# Editing a minibinder against ribose-5-phosphate isomerase B

The starting design was a helical minibinder of 63 residues that laid its second and third helices against a bacterial enzyme, allose-6-phosphate isomerase, also called ribose-5-phosphate isomerase B. All structures and binding outcomes here were computed rather than measured.

Target sequence: MLREKIFVASDHAGFELKEKITLFLQDQKISYEDLGPFDASRCDYPDFAHSLSSKINEKTFGILICGSGIGMSIAANRHKNIRCALCNEPLSAKLSREHNDANVLALGSRLIGVDMAFEIIVNFINTSFSGGRHCQRINKIEEVI

Starting binder sequence: SLIEEVARRFGLFDENGNLYSLRETFRILLKLYDSMTKQEKTEVARFKQELQRQHQEQQRRQQ

Predicted complex (target, then binder):
């Protein structure tokens, strides 16, 4: 893995997929921290997106799971220096790293199965940012009026 | 502890917090998880949370 630690969080719709993802990370000997929730009780996805986003730096990745992944991506992308990529298949995960220096992955538990989730994660955490012409483009993301 | 016995009972973690890789493939562990009740899945998550807390405490003591 290209970074030192993965933070993981979900809402209730993503709870079971998050638990399987943490089992996968444990099996792969990948360092992670689960920010919750720790049961399937109804909860609000923005609380977890905000908590996770505060942990992200150049040494960490984030994974956020909800029903479609859309709400998580919207909430996480409200944060300065967060580049959250919603991915439903592995190519978008690879490209989000290569071209966009994405630091948070969003997943939709109602849209993908567990095998697809694992493949997306592997491509996300093991793909380097390409740099070059992409640097100036990603710097413009922070240029908000 | 009770959390450790719950995790061992359901075949997901040994007493050291490692997956039971010596006896089961990861795929079998996923199938066992899917067969659990909501309460059992909660107990697995809470056991994992407790292991995470213990690891963080150990790291603070080493500093």
């Amino acid at each position: 893995m290209l970074r030192e630690k993965i933070f993981v969080a979900s809402d209730h719709a993503g709870f079971e997929l998050k638990e399987k993802i943490t089992l996968f990370l444990q099996d792969q000997k990948i360092s992670y921290e689960d920010l919750g929730p720790f049961d399937a009780s109804r909860c609000d996805y923005p609380d977890f997106a905000h908590s996770l986003s505060s942990k992200i730096n150049e040494k960490t990745f984030g994974i956020l799971i909800c029903g479609s992944g859309i709400g998580m991506s919207i909430a996480a992308n409200r944060h300065k220096n967060i580049r959250c990529a919603l991915c439903n298949e592995p190519l978008s995960a690879k490209l989000s790293r290569e071209h966009n220096d994405a630091n948070v992955l969003a997943l939709g538990s109602r849209l993908i199965g567990v095998d697809m989730a694992f493949e997306i994660i592997v491509n996300f955490i093991n793909t380097s940012f390409s740099g070059g012409r992409h640097c100036q483009r990603i710097n413009k993301i922070e240029e908000v009026i | 502890s009770l959390i450790e016995e719950v995790a061992r009972r359901f075949g997901l973690f040994d007493e050291n917090g490692n997956l039971y890789s010596l006896r089961e493939t990861f795929r079998i562990l996923l199938k066992l998880y899917d067969s659990m009740t909501k309460q059992e899945k909660t107990e697995v998550a809470r056991f994992k949370q407790e292991l995470q807390r213990q690891h963080q405490e150990q790291q603070r003591r080493q500093q």

On binder helix 2, Phe26 and Leu30 covered a largely hydrophobic patch around target Leu23, Phe24 and Phe118. Binder Tyr33 lay against target Glu16, Glu19 and Lys20, while binder Arg27 and Asp34 formed salt bridges with target Asp115 and Lys20, respectively.

Helix 3 faced a more acidic surface. Its Lys41, Arg46 and Lys48 paired with target carboxylates, its Ala45 and Gln49 touched target Phe38, and its Gln52 and Gln56 added hydrogen bonds farther along.

## Step 1: R23Q and Q52L

Together, R23Q and Q52L made the design far less likely to bind, by the model. Binder Arg23, on helix 2, had no consistent partner, whereas Gln52 had rested against target Glu33 and Asp34 and hydrogen-bonded to the latter's backbone. The variant could not be placed reliably. Leucine's inability to make that bond was a plausible cause, though this pair alone could not establish it.

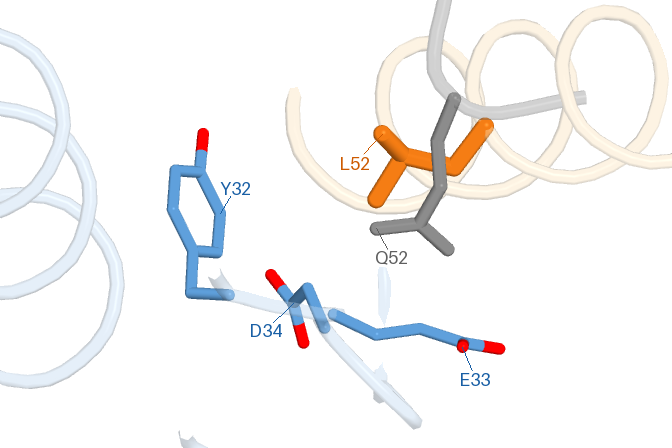
Q52L overlaid on the earlier pose, with the old side chain in gray, the new one in orange and target Tyr32, Glu33 and Asp34 in blue. These views use one predicted model apiece and draw its polar contacts as dashes; a bond that most other predictions lack is treated as absent in the text.

## Step 2: K41E and Q49L

With K41E and Q49L on helix 3, the model found binding much less likely. Binder Lys41 had formed a salt bridge with target Glu16, and Gln49 had leaned on target Phe38. No dependable pose emerged. Putting a negative charge opposite Glu16 probably hurt, but the leucine may have contributed too.

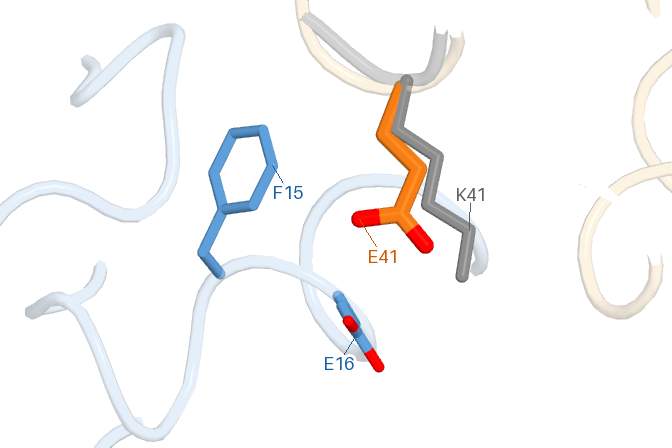
K41E beside target Phe15 and Glu16.

## Step 3: L19R and K41Y

L19R and K41Y sharply lowered the predicted chance of binding. Binder Leu19 sat in a loop without lasting target contact, while tyrosine at position 41 removed the charge that had complemented target Glu16. The binder's placement became uncertain. As in step 2, the lost salt bridge was a suspect, with a second edit clouding the comparison.

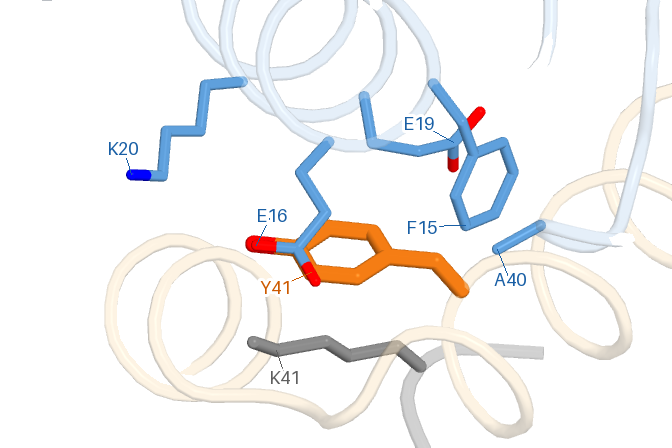
K41Y overlaid on the earlier pose, near target Phe15, Glu16, Glu19 and Lys20.

## Step 4: R23Q

R23Q alone left the design about as likely to bind as the running best, by the model. Neither arginine nor glutamine held a regular contact with the target, which pointed suspicion for step 1 toward Q52L. The edit was not kept.

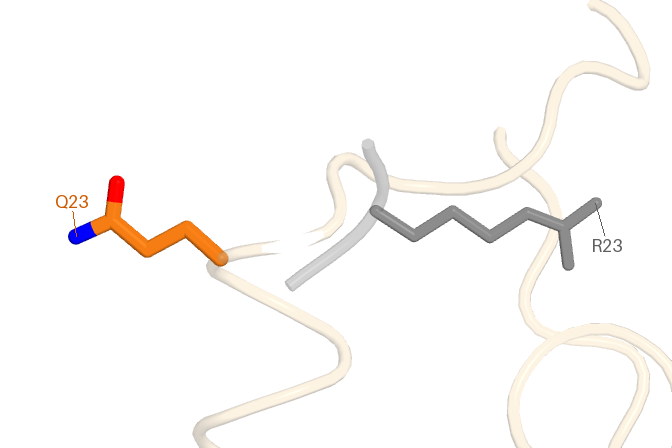
R23Q with the old binder overlaid on the new pose and no target residue close enough to draw.

## Step 5: I3L and R9K

The helix 1 edits I3L and R9K made no appreciable difference to the predicted likelihood of binding. Binder Leu3 reached target Gln26 and Asp27, which isoleucine had not, and position 9 stayed out of the interface. Elsewhere, binder Lys48 stopped resting on target Thr22. The new contacts brought no net benefit, and neither edit was retained.

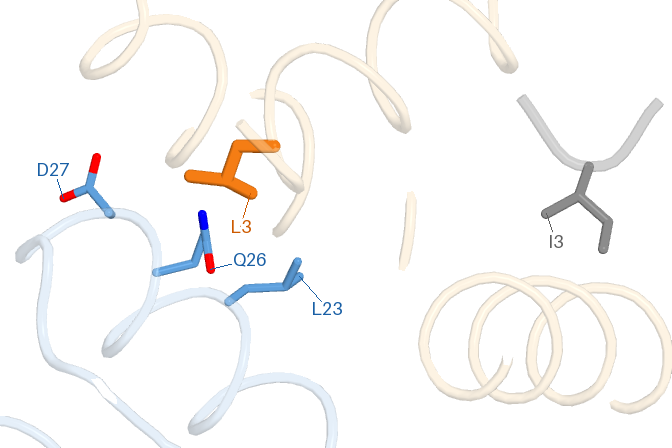
I3L near target Leu23, Gln26 and Asp27, with the old binder overlaid on the new pose.

## Step 6: L19M and K48F

The variant carrying L19M and K48F was far less likely to bind, according to the model. Binder position 19 remained disengaged. Lys48 had formed salt bridges with target Glu19 and Asp34, despite the like charge of target Lys18 nearby. Phe48 instead met target Glu89, Pro90 and Leu91 in a different pose, suggesting that the lysine had helped hold the binder at its acidic site.

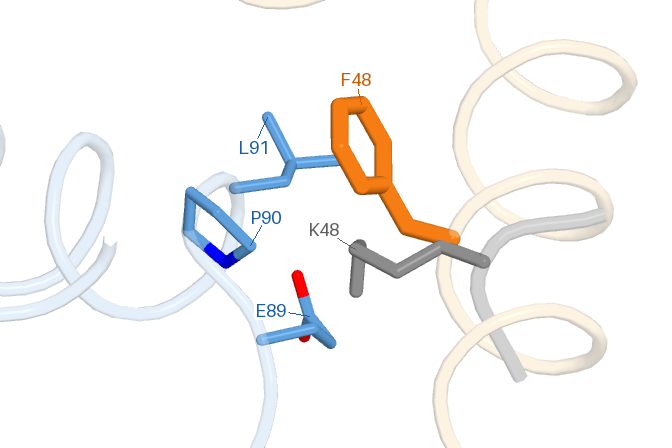
K48F with target Glu89, Pro90 and Leu91, the old binder overlaid on the new pose.

## Step 7: T25S

T25S removed just a methyl group from helix 2, and binding became much less likely in the prediction. Binder Thr25 had no persistent target contact, and the serine variant had no trustworthy pose. The contacts did not explain this result.

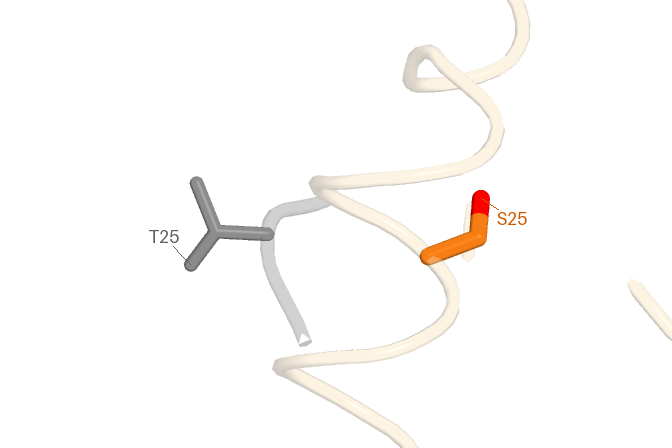
T25S overlaid on the earlier pose, with no target residue near enough to show.

## Step 8: Q52L

On its own, Q52L made the design less likely to bind, by the model. Leucine settled against target Tyr32, giving up glutamine's contacts with target Glu33 and Asp34, including the backbone hydrogen bond. Binder Gln56 also lost its bond to Glu33. New contacts from binder Leu30 to target Leu23 and binder Lys48 to target Thr22 apparently did not compensate.

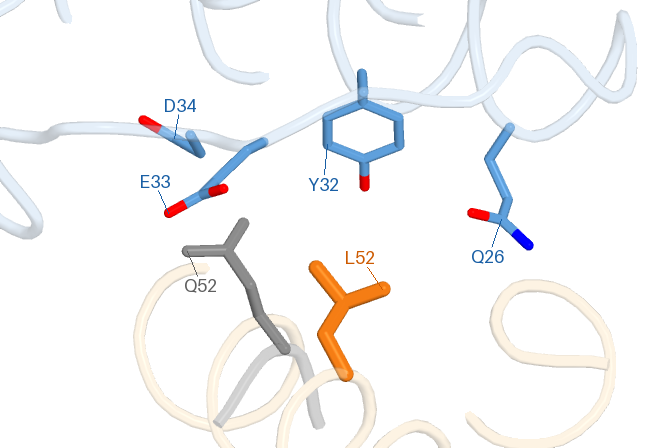
Q52L among target Gln26, Tyr32, Glu33 and Asp34.

## Step 9: R27F and Q49H

Combining R27F with Q49H cut the modelled likelihood of binding steeply. Binder His49 still touched target Phe38, as glutamine had. On helix 2, Phe27 gave up arginine's salt bridge with target Asp115 and found no replacement partner. That loss offered the simpler explanation, although neither edit was tested alone.

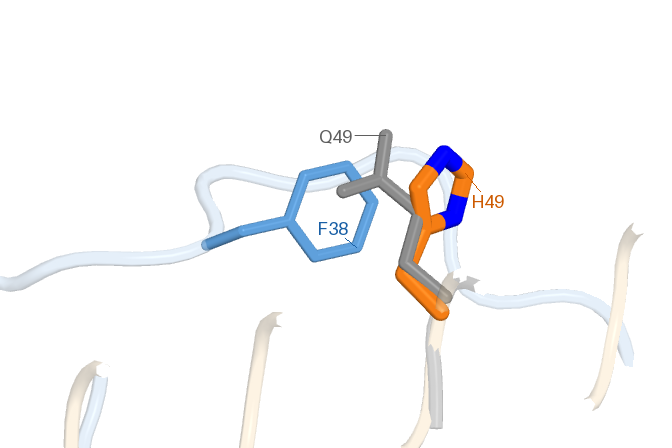
Q49H next to target Phe38.

## Step 10: Q52H

The model rated Q52H far less likely to bind than the running best. The variant had no reliable placement. Histidine can form hydrogen bonds, but its rigid ring presents them differently from a flexible amide. Taken with Q52L, this suggested that glutamine's reach and geometry mattered beside target Glu33 and Asp34.

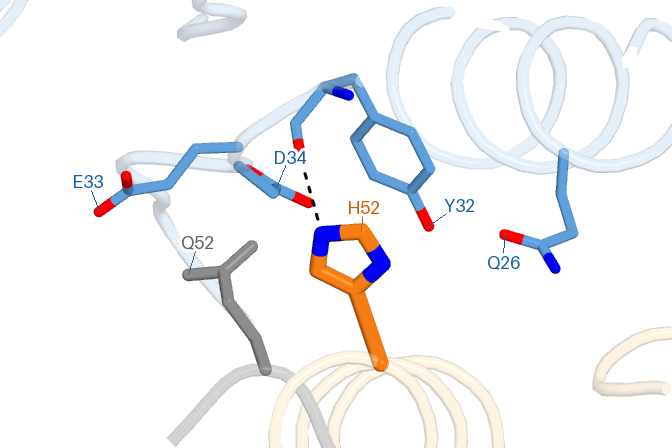
Q52H beside target Gln26, Tyr32, Glu33 and Asp34.

## Step 11: Q49D

After Q49D, the computed prospects of binding were much poorer. Binder Gln49 had lain against target Phe38, and with aspartate the model settled on no convincing arrangement. A shorter, negatively charged side chain probably made a poor neighbour for an aromatic ring on an already acidic surface.

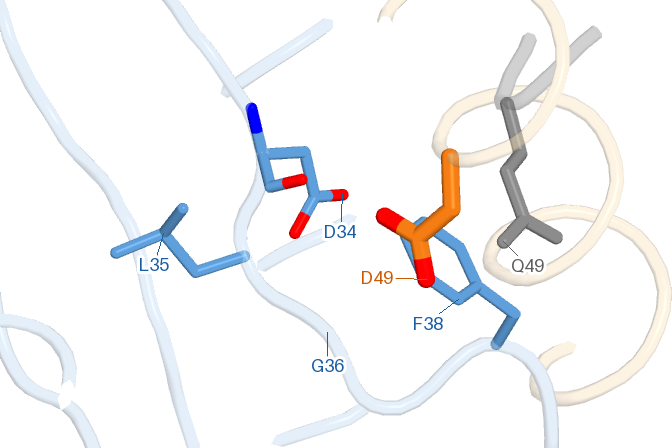
Q49D overlaid on the earlier pose, near target Asp34, Leu35, Gly36 and Phe38.

## Step 12: Y33L and Q52H

Pairing Y33L with Q52H left the design far less likely to bind, by the model. Binder Leu33 kept tyrosine's contacts with target Glu19 and Lys20 but lost Glu16. His52 moved from target Glu33 and Asp34 to Tyr32, bonding to its backbone. The pose shifted, bringing binder Leu22 and Arg23 onto the target and taking binder Phe26 off much of its patch. Since Q52H was damaging alone, the cost of Y33L remained unclear.

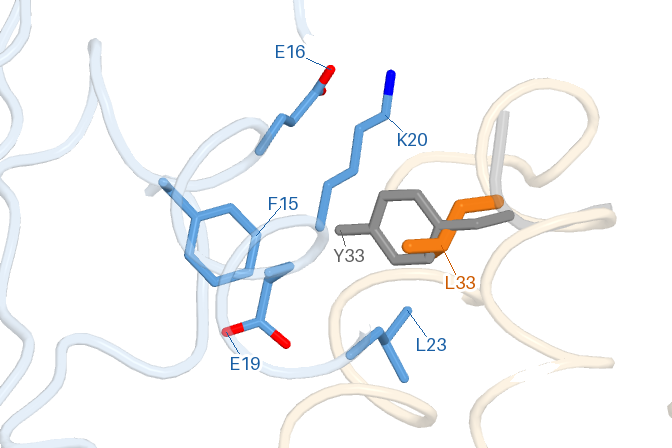
Y33L facing target Phe15, Glu16, Glu19, Lys20 and Leu23.

## Step 13: L30Y and K48I

L30Y and K48I produced a large drop in the predicted chance of binding. Binder Leu30 had fitted against target Lys20 and Phe118, where tyrosine may have been too bulky. Isoleucine at position 48 could not reproduce lysine's salt bridges. With both changed and the pose unresolved, either could have been responsible.

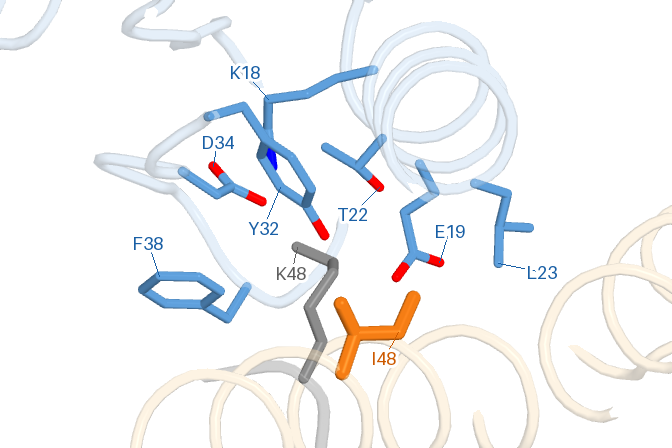
K48I surrounded by target residues including Lys18, Glu19, Thr22 and Asp34.

## Step 14: L32Q

L32Q, on helix 2, made the design far more likely to bind, by the model, and this variant became the running best. Neither leucine nor glutamine consistently touched the target, yet the pose shifted. Binder Leu22 gained contact with target Gln26, and binder Arg23 met target Asp27 and hydrogen-bonded to its backbone. Binder Phe26 left target Phe24, Asp27 and Phe118.

A similar shift had accompanied the poor outcome in step 12, so these contacts alone did not explain the gain. The polar side chain may have acted indirectly, through the arrangement of the binder's own helices.

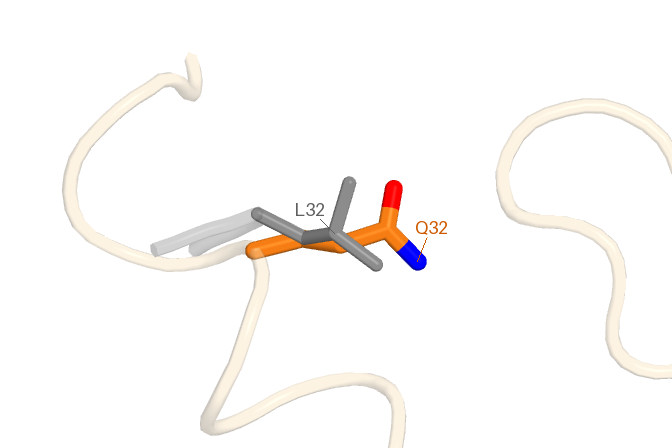
L32Q, with no target residue within drawing range.

## Step 15: K48Y

Added to the new running best, K48Y made binding much less likely in the model. Binder Lys48 had by now been hydrogen-bonding to target Thr22 and the Glu19 backbone, pairing with Glu19's charge and touching target Leu23. The tyrosine variant could not be positioned with confidence. Lysine's flexible stem and charged tip seemed to suit this mixed surface better than a neutral ring.

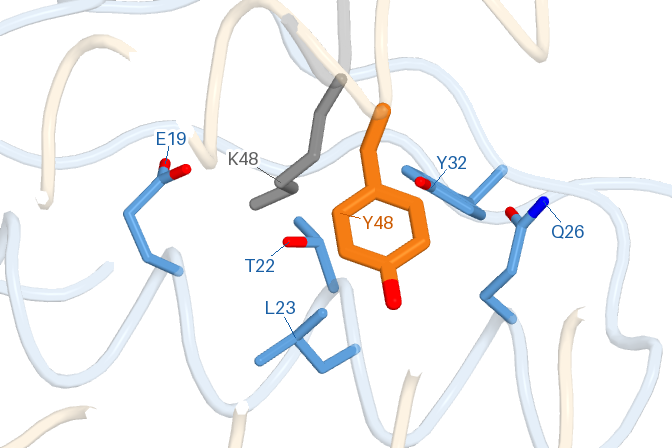
K48Y near target Glu19, Thr22, Leu23, Gln26 and Tyr32.

## Step 16: Y33K

With Y33K, the design was predicted to be far less likely to bind. Binder Tyr33 had spread across target Glu16, Glu19 and Lys20, and lysine yielded no clear pose. Although a positive charge could attract the glutamates, it would also face Lys20, and the ring's broad packing surface was probably hard to replace.

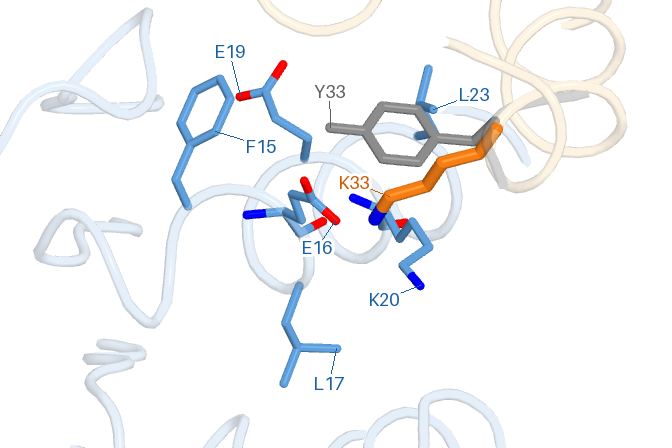
Y33K overlaid on the earlier pose, with target residues including Glu16, Glu19 and Lys20.

## Step 17: R23Q and T42V

R23Q and T42V together made the design more likely to bind, by the model, and both were kept. Binder Gln23 preserved arginine's packing against target Asp27 and Lys29 and its hydrogen bond to the Asp27 backbone. It gave up a salt bridge with Asp27 but also removed a positive charge beside Lys29. On helix 3, Val42 touched target Asp39 as threonine had.

Relief of repulsion was a plausible benefit, but the valine could also have helped. Step 4 had tested R23Q only in a design where that position was disengaged.

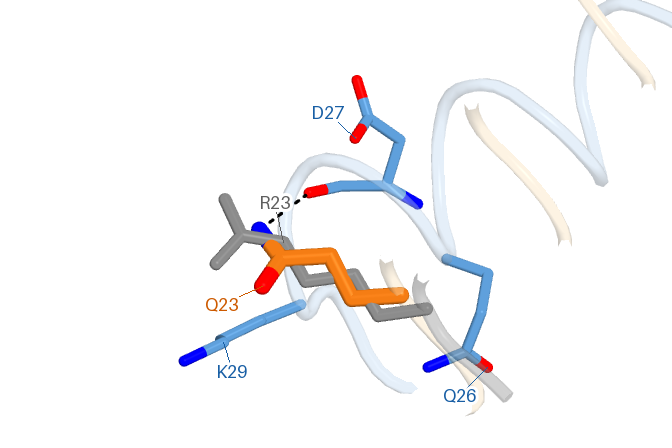
R23Q beside target Gln26, Asp27 and Lys29.

## The final design

The best design overall came from step 17 and carried R23Q, L32Q and T42V. By the model, it was far more likely to bind than the start, and its interface was predicted with confidence.

Final binder sequence: SLIEEVARRFGLFDENGNLYSLQETFRILLKQYDSMTKQEKVEVARFKQELQRQHQEQQRRQQ

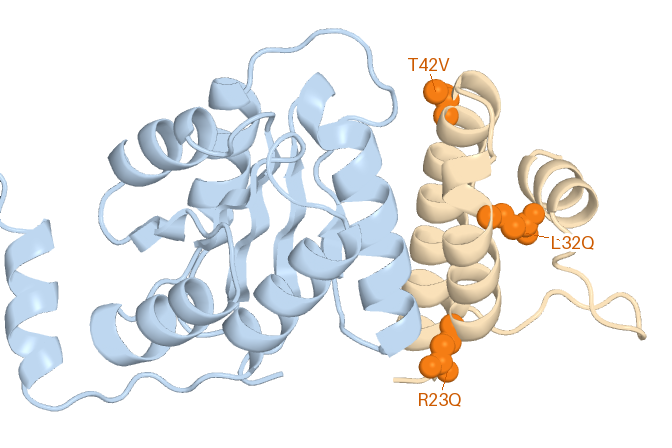
The final complex, with the target in pale blue, the binder in pale orange and the side chains changed by R23Q, L32Q and T42V as orange spheres.

## What this target wants from a binder

Along binder helix 2, the predictions favored hydrophobic cover for target Leu23 from Phe26, Leu29 and Leu30, with Leu30 also reaching target Phe24 and Phe118. Beside that patch, they favored an aromatic ring at binder position 33, spanning target Glu16, Glu19 and Lys20. Polar contacts flanked these residues: binder Arg27 and neutral Gln23 met target Asp27, and binder Asp34 paired with target Lys20.

Along helix 3, the favored design had lysines at positions 41 and 48 opposite target Glu16 and Glu19, with firmer evidence for Lys48. Small Ala45 and neutral Gln49 fitted against target Phe38. Glutamine was preferred over leucine or histidine at position 52, where it ended up hydrogen-bonded to target Tyr32.

The predictions argued against replacing those lysines, putting aspartate at position 49 or exchanging binder Tyr33 for lysine. They also favored attention to binder positions outside the interface: serine at 25 was very costly, while glutamine at 32 gave the largest gain in the predicted likelihood of binding.